Antibody variants against a DUF488 family protein

The target was a DUF488 family protein from a Chloroflexota bacterium: MKLTVSNLLEIPDIASLRVLVARKWPGLRAKEEVDQWDPDLAASAELSHLLTSKRISESKFVEQYRKELESNYSLVPWLAAIANNSGLTLVFDPSDPTTEVCVKILAEQVSVSSS

The starting antibody Fv, numbered sequentially along each chain, was: VH: DVQLQESGPSLVKPSQTLSLTCSVTGDTKGAPFWSWIRKFPGNRLEYMGFVYSRGFADYNPSLKSRISITRDTSKNQYYLDLNSVTTEDTATYYCANLSKGYWGQGTLVTVSA VL: DIVLTQSPATLSVTPGNSVSLSCRASQSISRKLHWYQQKSHESPRLLIKYASELVSGIPSRFSGSGSGTDFTLSINSVETEDFGMYFCQQVVSANLTFGGGTKLEIK

Predicted structure:
Amino acid sequence: MKLTVSNLLEIPDIASLRVLVARKWPGLRAKEEVDQWDPDLAASAELSHLLTSKRISESKFVEQYRKELESNYSLVPWLAAIANNSGLTLVFDPSDPTTEVCVKILAEQVSVSSS
Amino acid sequence: DVQLQESGPSLVKPSQTLSLTCSVTGDTKGAPFWSWIRKFPGNRLEYMGFVYSRGFADYNPSLKSRISITRDTSKNQYYLDLNSVTTEDTATYYCANLSKGYWGQGTLVTVSA
Amino acid sequence: DIVLTQSPATLSVTPGNSVSLSCRASQSISRKLHWYQQKSHESPRLLIKYASELVSGIPSRFSGSGSGTDFTLSINSVETEDFGMYFCQQVVSANLTFGGGTKLEIK
């Protein structure tokens, strides 16, 4: 399995599928830096709003995001298949710090799914 | 709302390649995984595989030697090619986005001499 | 491969009565099991995800339970539009598999 996490601004030159995990498209530069934008892998709009408005803690955000991932249909096993076949880079948008938390948790889930 | 429609031949001869097209209309943002599933006579369902991005797909191991699933994002179309068919490939073929619950109507393909 | 065994193969019921459909997995799949309905001449429709989560728009007479290897789809007070095929599906591995189905028919 080849699975990496990268900052949208610092994506390494590697032969893998680059997937942006963010609910909002971050603008013009992203088109050339990623192969796929997948907003459904990011935290829901409601959950993200709760964190950015400071109505929940980061630890509570992580707990709720893990539940959201467990409720998503089959996405994690399919990402694991891609990581095993071609390699997968999960990309976060540094201008939205919720996305870095999301990709780290998602990478954990993908790694476990492959076992 | 997203709509899927399968198209292609309804009759294919043994040893030929079965080729189907899935045409997709509507907003597909956030729905990057597209699959093919088939239903045999007798109501057995078989997952065939998915395509995620151009050149990135994964297949049912039982079909891997003779299947290809591809996409053309400019046409919003997804393709199934199944090589070297036999009469046991007679089935109704569905394209689907399983994570969103979108299914096409299905197309019956008969493999017969 | 994860094998899903559905029973019974056919279940006859009078409308208004309640039924339960069984799906058994060949190994523990936690709660990573979905239920589909397929009526004649229609494509499959997702009813229940993750063993017990009712999909938006599905009538509340449908419910799911179970974890591990044994799963049940329950239909409380069957209606005439409920007759058709029911399939379970595991979502643990990338190679998805379906059960053989249960046909729900009028008694």

All the structures and binding effects described here were predicted by computer, and none was measured in a laboratory.

We began with light-chain A94->V, in CDR-L3. The alanine rested against target P77, and its backbone hydrogen-bonded to target W78. This variant came out behind in the prediction. Valine touched target P77, W78 and A81, but the backbone hydrogen bond was gone. Its branched side chain may have nudged the loop out of position, so we kept the starting design.

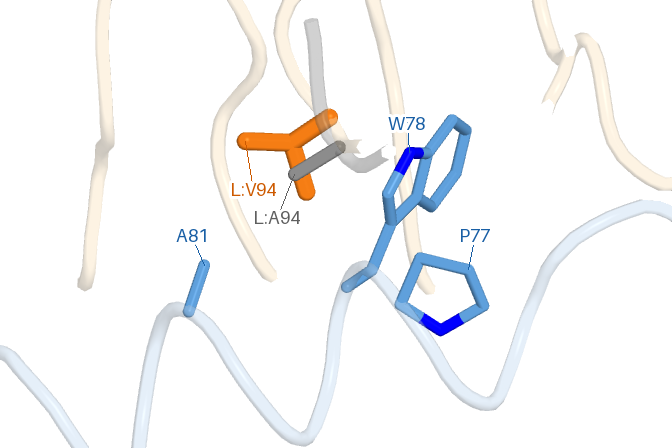
Light-chain A94->V beside target P77, W78 and A81, with the old side chain gray, the new one orange and target residues blue. Dashes in these pictures mark polar contacts in a single prediction; the text goes by what most predictions agree on, which may be fewer bonds.

Next came heavy-chain Y52->R, in CDR-H2. The tyrosine lay against target L17, V19, Q36 and I82 and hydrogen-bonded to D38. The result was a large predicted loss, with no reliable placement of the antibody. Arginine might seem a good partner for an aspartate, but it probably could not replace a ring among those greasy side chains.

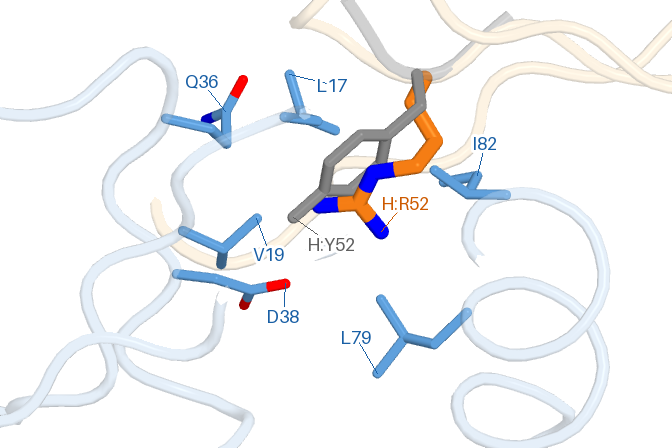
Heavy-chain Y52->R, overlaid on the earlier pose, near target L17, V19, Q36, D38 and I82.

In CDR-H1, heavy-chain P32->S replaced a proline that sat against target Q36 and D38. This one came out ahead in the prediction and became the current lead. Serine hydrogen-bonded to both residues. Proline has no hydrogen-bond donor, so a small polar residue was likely a better match for this polar patch.

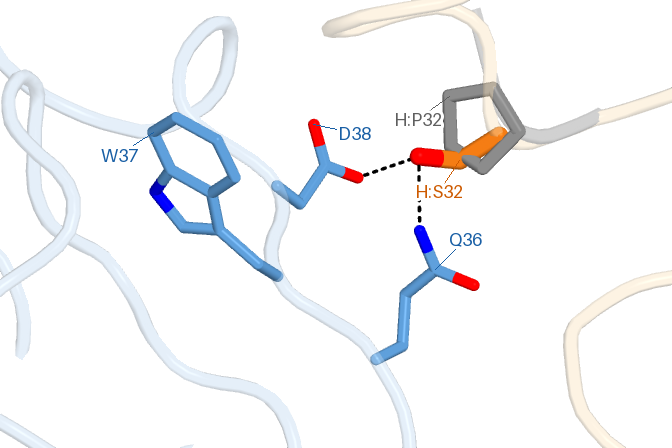
Heavy-chain P32->S with target Q36, W37 and D38.

Heavy-chain R54->S removed a CDR-H2 arginine that formed a salt bridge with target D35 but also lay near the positive target R18. The prediction was essentially level, and the current lead stayed. Serine touched target L17 and made a backbone hydrogen bond to Q36, while heavy-chain S53 lost its hold on target D35 and Q36. The new contacts and relief from repulsion may have offset what was given up.

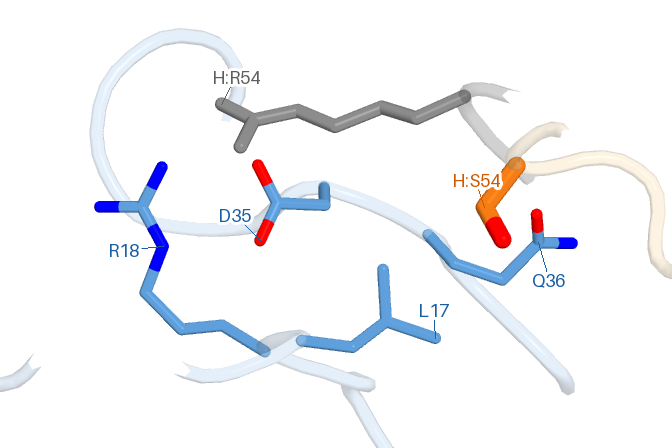
Heavy-chain R54->S with target L17, R18, D35 and Q36.

One variant combined heavy-chain F33->R and S35->R with light-chain E53->S and A94->T. Heavy-chain F33 nestled among target L75, W78, L79 and I82, and heavy-chain S35 grazed W78. Light-chain E53 had no lasting contact, while light-chain A94 met target P77 and W78 as before. The variant fell far behind in the prediction and yielded no trustworthy complex. Putting arginines against a hydrophobic surface was a plausible cause, though no single change could be blamed.

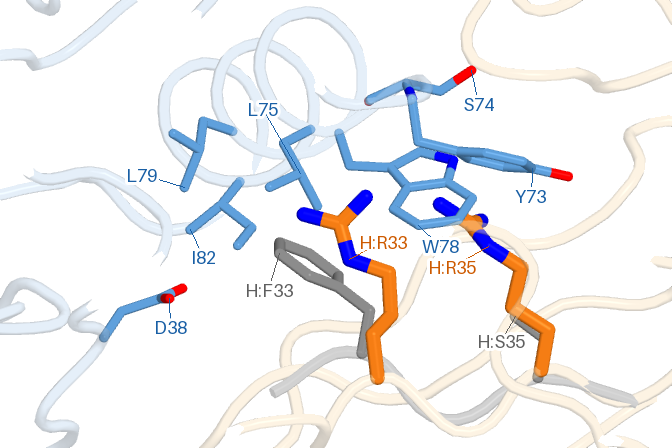
Heavy-chain F33->R and S35->R, overlaid on the earlier pose, near target L75, W78, L79 and I82.

Heavy-chain F50->R exchanged a CDR-H2 ring that leaned on target W78 and I82. It brought a large predicted loss, and the binding pose was uncertain. Burying a charge beside those nonpolar side chains was probably costly.

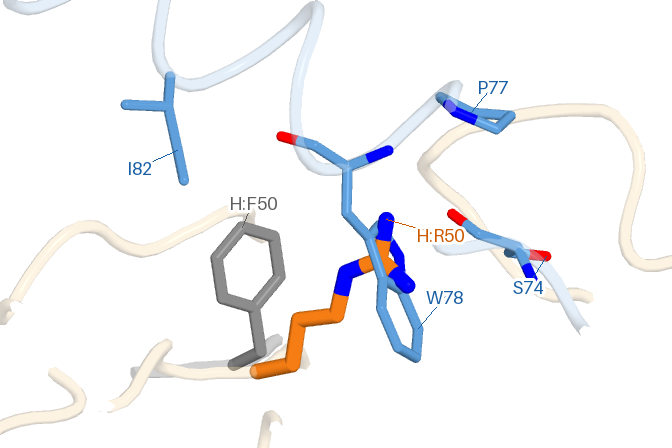
Heavy-chain F50->R, overlaid on the earlier pose, near target W78 and I82.

Back in CDR-L3, light-chain L96->F enlarged a leucine that touched target Y73 and W78. The prediction put it behind the current lead. Phenylalanine reached target S74, P77 and W78 but left Y73, and contacts shifted elsewhere, including loss of the salt bridge between heavy-chain R54 and target D35. The ring may have altered how the antibody sat.

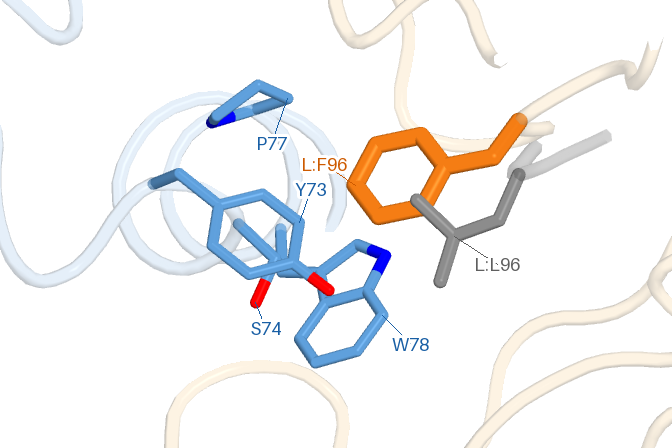
Light-chain L96->F with target Y73, S74, P77 and W78.

Heavy-chain L98->W involved a CDR-H3 leucine lying against target Y73. This was a predicted loss. Tryptophan touched both target Y73 and W78, but heavy-chain S99 slipped off Y73, and light-chain Y50 lost its contact with target S71 and its hydrogen bond to the Y73 backbone. The extra bulk seems to have come at its neighbors' expense.

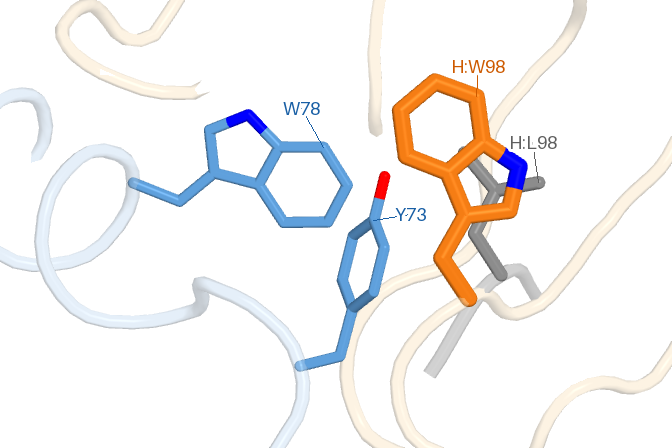
Heavy-chain L98->W with target Y73 and W78.

We then looked at heavy-chain G30->N, S53->N and R54->S together with light-chain S30->D. On the heavy chain, G30 skimmed target D38, P39 and D40, S53 hydrogen-bonded to target Q36 and the D35 backbone, and R54 paired with D35. Light-chain S30 had no regular partner. The combination gave a predicted gain and became the current lead.

Heavy-chain N30 now rested on target D40, N53 only brushed target Q36, and S54 touched target L17 and Q36, with a backbone hydrogen bond to the latter. Light-chain D30 still made no stable contact, and heavy-chain S32 lost its bond to target Q36. Since heavy-chain R54->S alone had been neutral, the benefit presumably involved the other changes, but we could not say which.

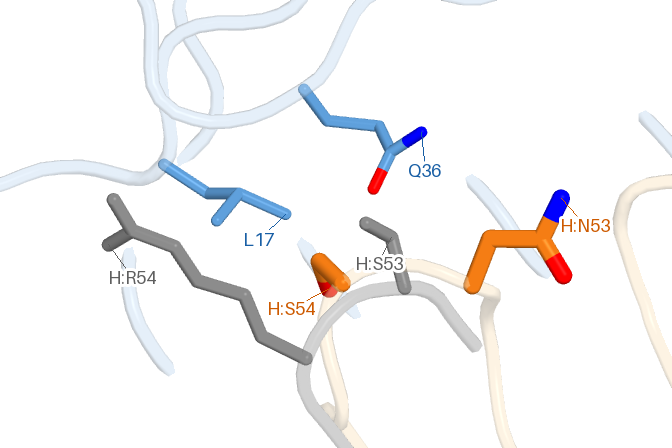
Heavy-chain R54->S and S53->N near target L17 and Q36, with the old binder overlaid on the new pose.

Heavy-chain F50->L revisited the ring that lay on target W78. The variant came out far behind in the prediction, without a dependable pose. Leucine kept the position hydrophobic, so this result and the earlier arginine together suggested that the ring's size and flat shape mattered.

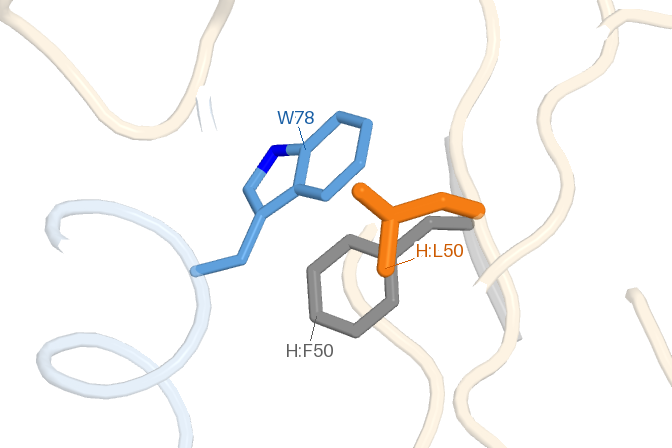
Heavy-chain F50->L, overlaid on the earlier pose, beside target W78.

Heavy-chain S35->G removed a CDR-H1 side chain that had only a glancing contact with target W78. The predicted loss was large. Glycine made no lasting contact, and target Y73 lost its packing with heavy-chain L98 and its hydrogen bond to light-chain Y36. The serine's own contact hardly explained so big an effect, although it may have supported the surrounding residues.

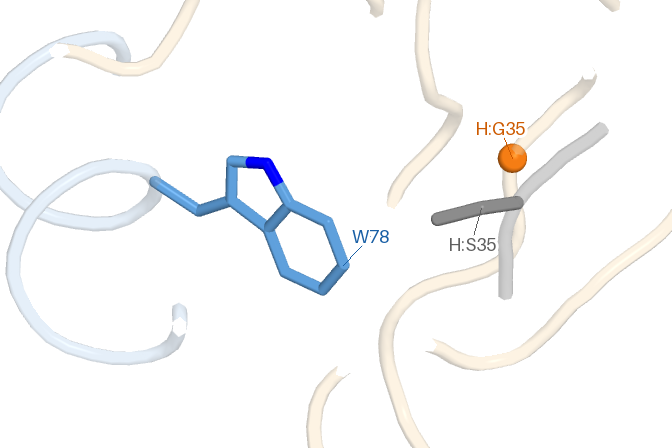
Heavy-chain S35->G beside target W78.

With heavy-chain N53->T, the residue replaced was an asparagine that just brushed target Q36. There was no real movement in the prediction, and the current lead stayed. Threonine hydrogen-bonded to target Q36, and heavy-chain K29 regained contact with target W37. A hydrogen bond here may have been worth little more than one to water.

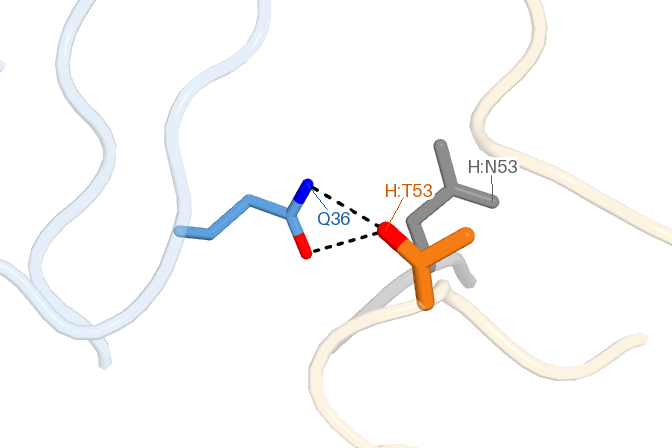
Heavy-chain N53->T beside target Q36.

Heavy-chain F33->T took out the ring seated among target L75, W78, L79 and I82. The prediction placed it far behind. Threonine kept only the contact with W78, and heavy-chain F56 shifted from target A81 and N85 toward L17. The small side chain probably left much of the hydrophobic hollow unfilled.

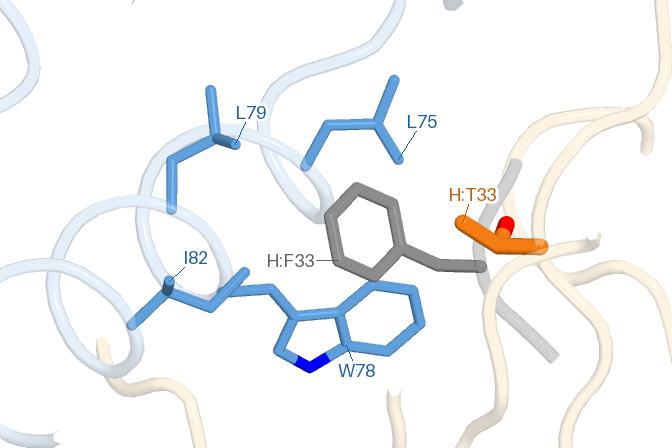
Heavy-chain F33->T with target L75, W78, L79 and I82.

Heavy-chain Y52->A trimmed the tyrosine that now touched target L17, Q36, D38 and I82 and still hydrogen-bonded to D38. A large predicted loss followed, and no convincing pose emerged. Like arginine, alanine lacked both the ring and its hydroxyl, so either or both could have been what the site needed.

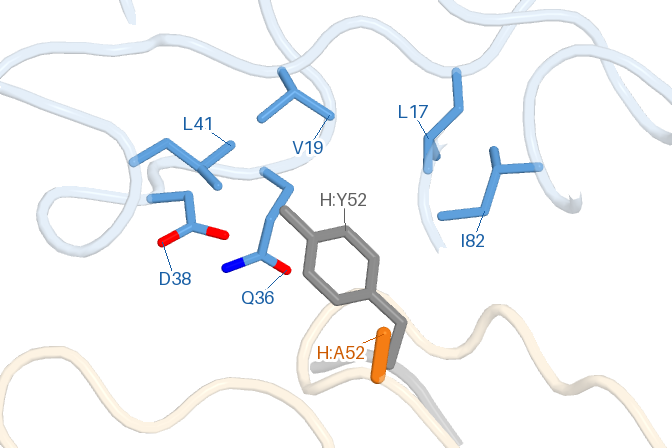
Heavy-chain Y52->A, overlaid on the earlier pose, near target L17, Q36, D38 and I82.

Another variant joined heavy-chain S54->N and S99->R with light-chain H34->N and L96->F. Heavy-chain S54 touched target L17 and Q36, and heavy-chain S99 skimmed target N72 and Y73. Light-chain H34 lay against target Y73, and light-chain L96 against target W78. The set came out about even in the prediction and was not carried forward.

Heavy-chain R99 formed a salt bridge with target D40, hydrogen-bonded to N72 and touched L75, while heavy-chain N54 kept the backbone bond to target Q36. Light-chain F96 again met target S74, P77 and W78. However, light-chain N34 lost touch with target Y73, as did heavy-chain L98, and the hydrogen bond from light-chain Y36 disappeared. Gains and losses may have cancelled.

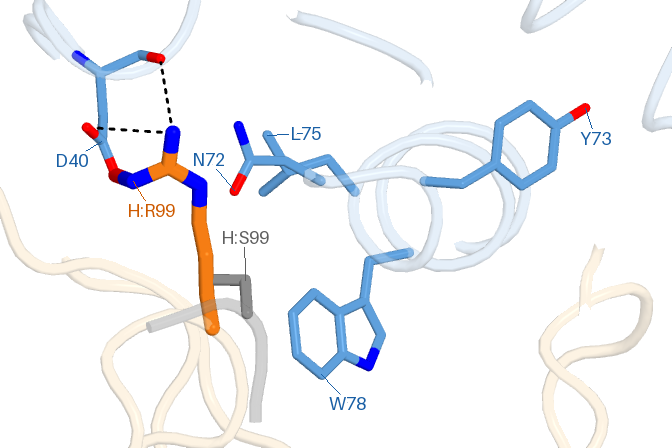
Heavy-chain S99->R with target D40, N72, Y73, L75 and W78.

Light-chain V91->S changed a CDR-L3 valine that pressed against target Y73. It produced a predicted gain and took over as the current lead. Serine still touched Y73, and light-chain Y50 gained contact with that residue as heavy-chain L98 lost it. The smaller side chain may have let the target's tyrosine settle more comfortably against the light chain.

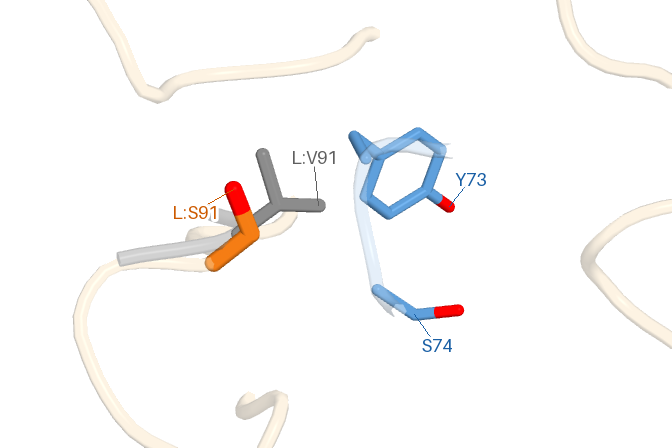
Light-chain V91->S with target Y73 and S74.

Heavy-chain S99->A removed the hydroxyl from a CDR-H3 serine resting on target N72. The prediction barely changed, so we kept the serine. Alanine made the same contact, suggesting that the hydroxyl contributed little.

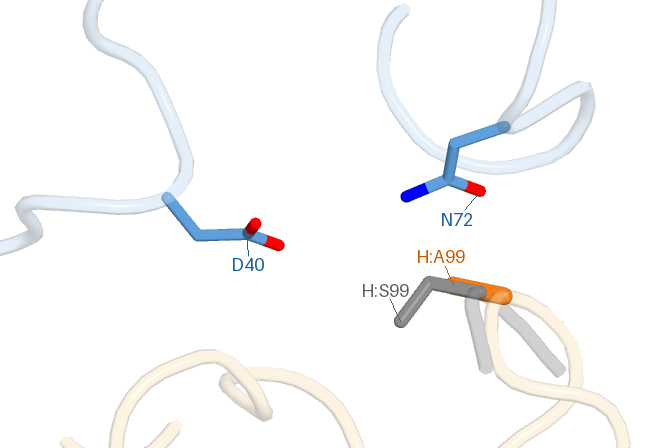
Heavy-chain S99->A with target D40 and N72.

Heavy-chain N53->H, D58->E and K100->R came together with light-chain Y50->F. On the heavy chain, N53 grazed target Q36, D58 grazed target A81, and K100 formed a salt bridge with target D40. Light-chain Y50 lay against target E70 and Y73 and hydrogen-bonded to the E70 backbone. This variant came out far behind in the prediction.

Heavy-chain H53 still only grazed target Q36, E58 hydrogen-bonded to target N85, and R100 kept the salt bridge. Light-chain F50 retained its packing but lost the hydrogen bond, and heavy-chain F56 left target A81. The missing hydroxyl was one possible cause, but it was never tested alone.

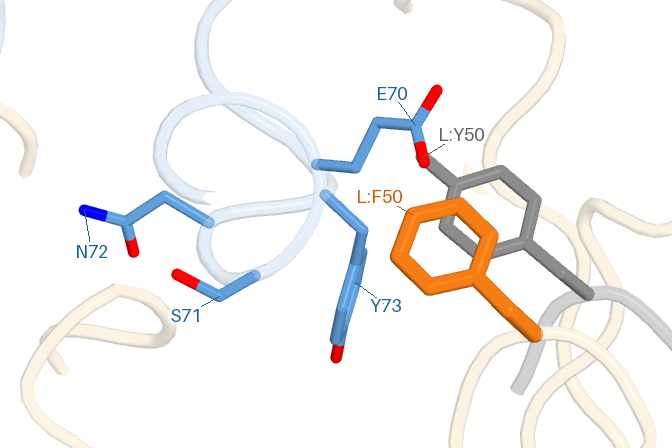
Light-chain Y50->F with target E70, S71, N72 and Y73.

The best design overall carried heavy-chain G30->N, P32->S, S53->N and R54->S, plus light-chain S30->D and V91->S. It came out far ahead of the start in the prediction, with a confidently modelled interface.

Its sequence was: VH: DVQLQESGPSLVKPSQTLSLTCSVTGDTKNASFWSWIRKFPGNRLEYMGFVYNSGFADYNPSLKSRISITRDTSKNQYYLDLNSVTTEDTATYYCANLSKGYWGQGTLVTVSA VL: DIVLTQSPATLSVTPGNSVSLSCRASQSIDRKLHWYQQKSHESPRLLIKYASELVSGIPSRFSGSGSGTDFTLSINSVETEDFGMYFCQQSVSANLTFGGGTKLEIK

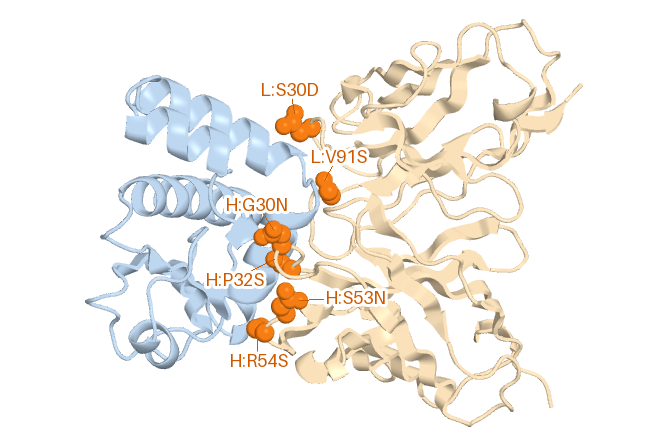
The final complex, with the target pale blue, the binder pale orange and side chains that differ from the start shown as orange spheres.

So what did this target want from a binder? The predictions favored aromatic rings on the hydrophobic surface around target W78 and I82, with phenylalanine at heavy-chain 33 and 50. They also favored tyrosine at heavy-chain 52, which reached target L17 and hydrogen-bonded to D38. Every variant that put a smaller residue or an arginine at these positions suffered a large predicted loss, as did removing the side chain of nearby heavy-chain S35.

Target Y73 was the other focus, held by light-chain H34, Y36, Y50, Q89 and S91. Here the predictions preferred serine to valine at light-chain 91. Added bulk at light-chain 94, light-chain 96 or heavy-chain 98, all close to target W78, came out behind when tried alone.

On the polar side, the predictions favored serine at heavy-chain 32, bonded to target D38, and the best design kept the salt bridge from heavy-chain K100 to target D40. Heavy-chain 53, 54 and 99 tolerated some variety. Overall, the predictions favored keeping the aromatic core, avoiding crowding or new charge within it, and using small polar residues around it.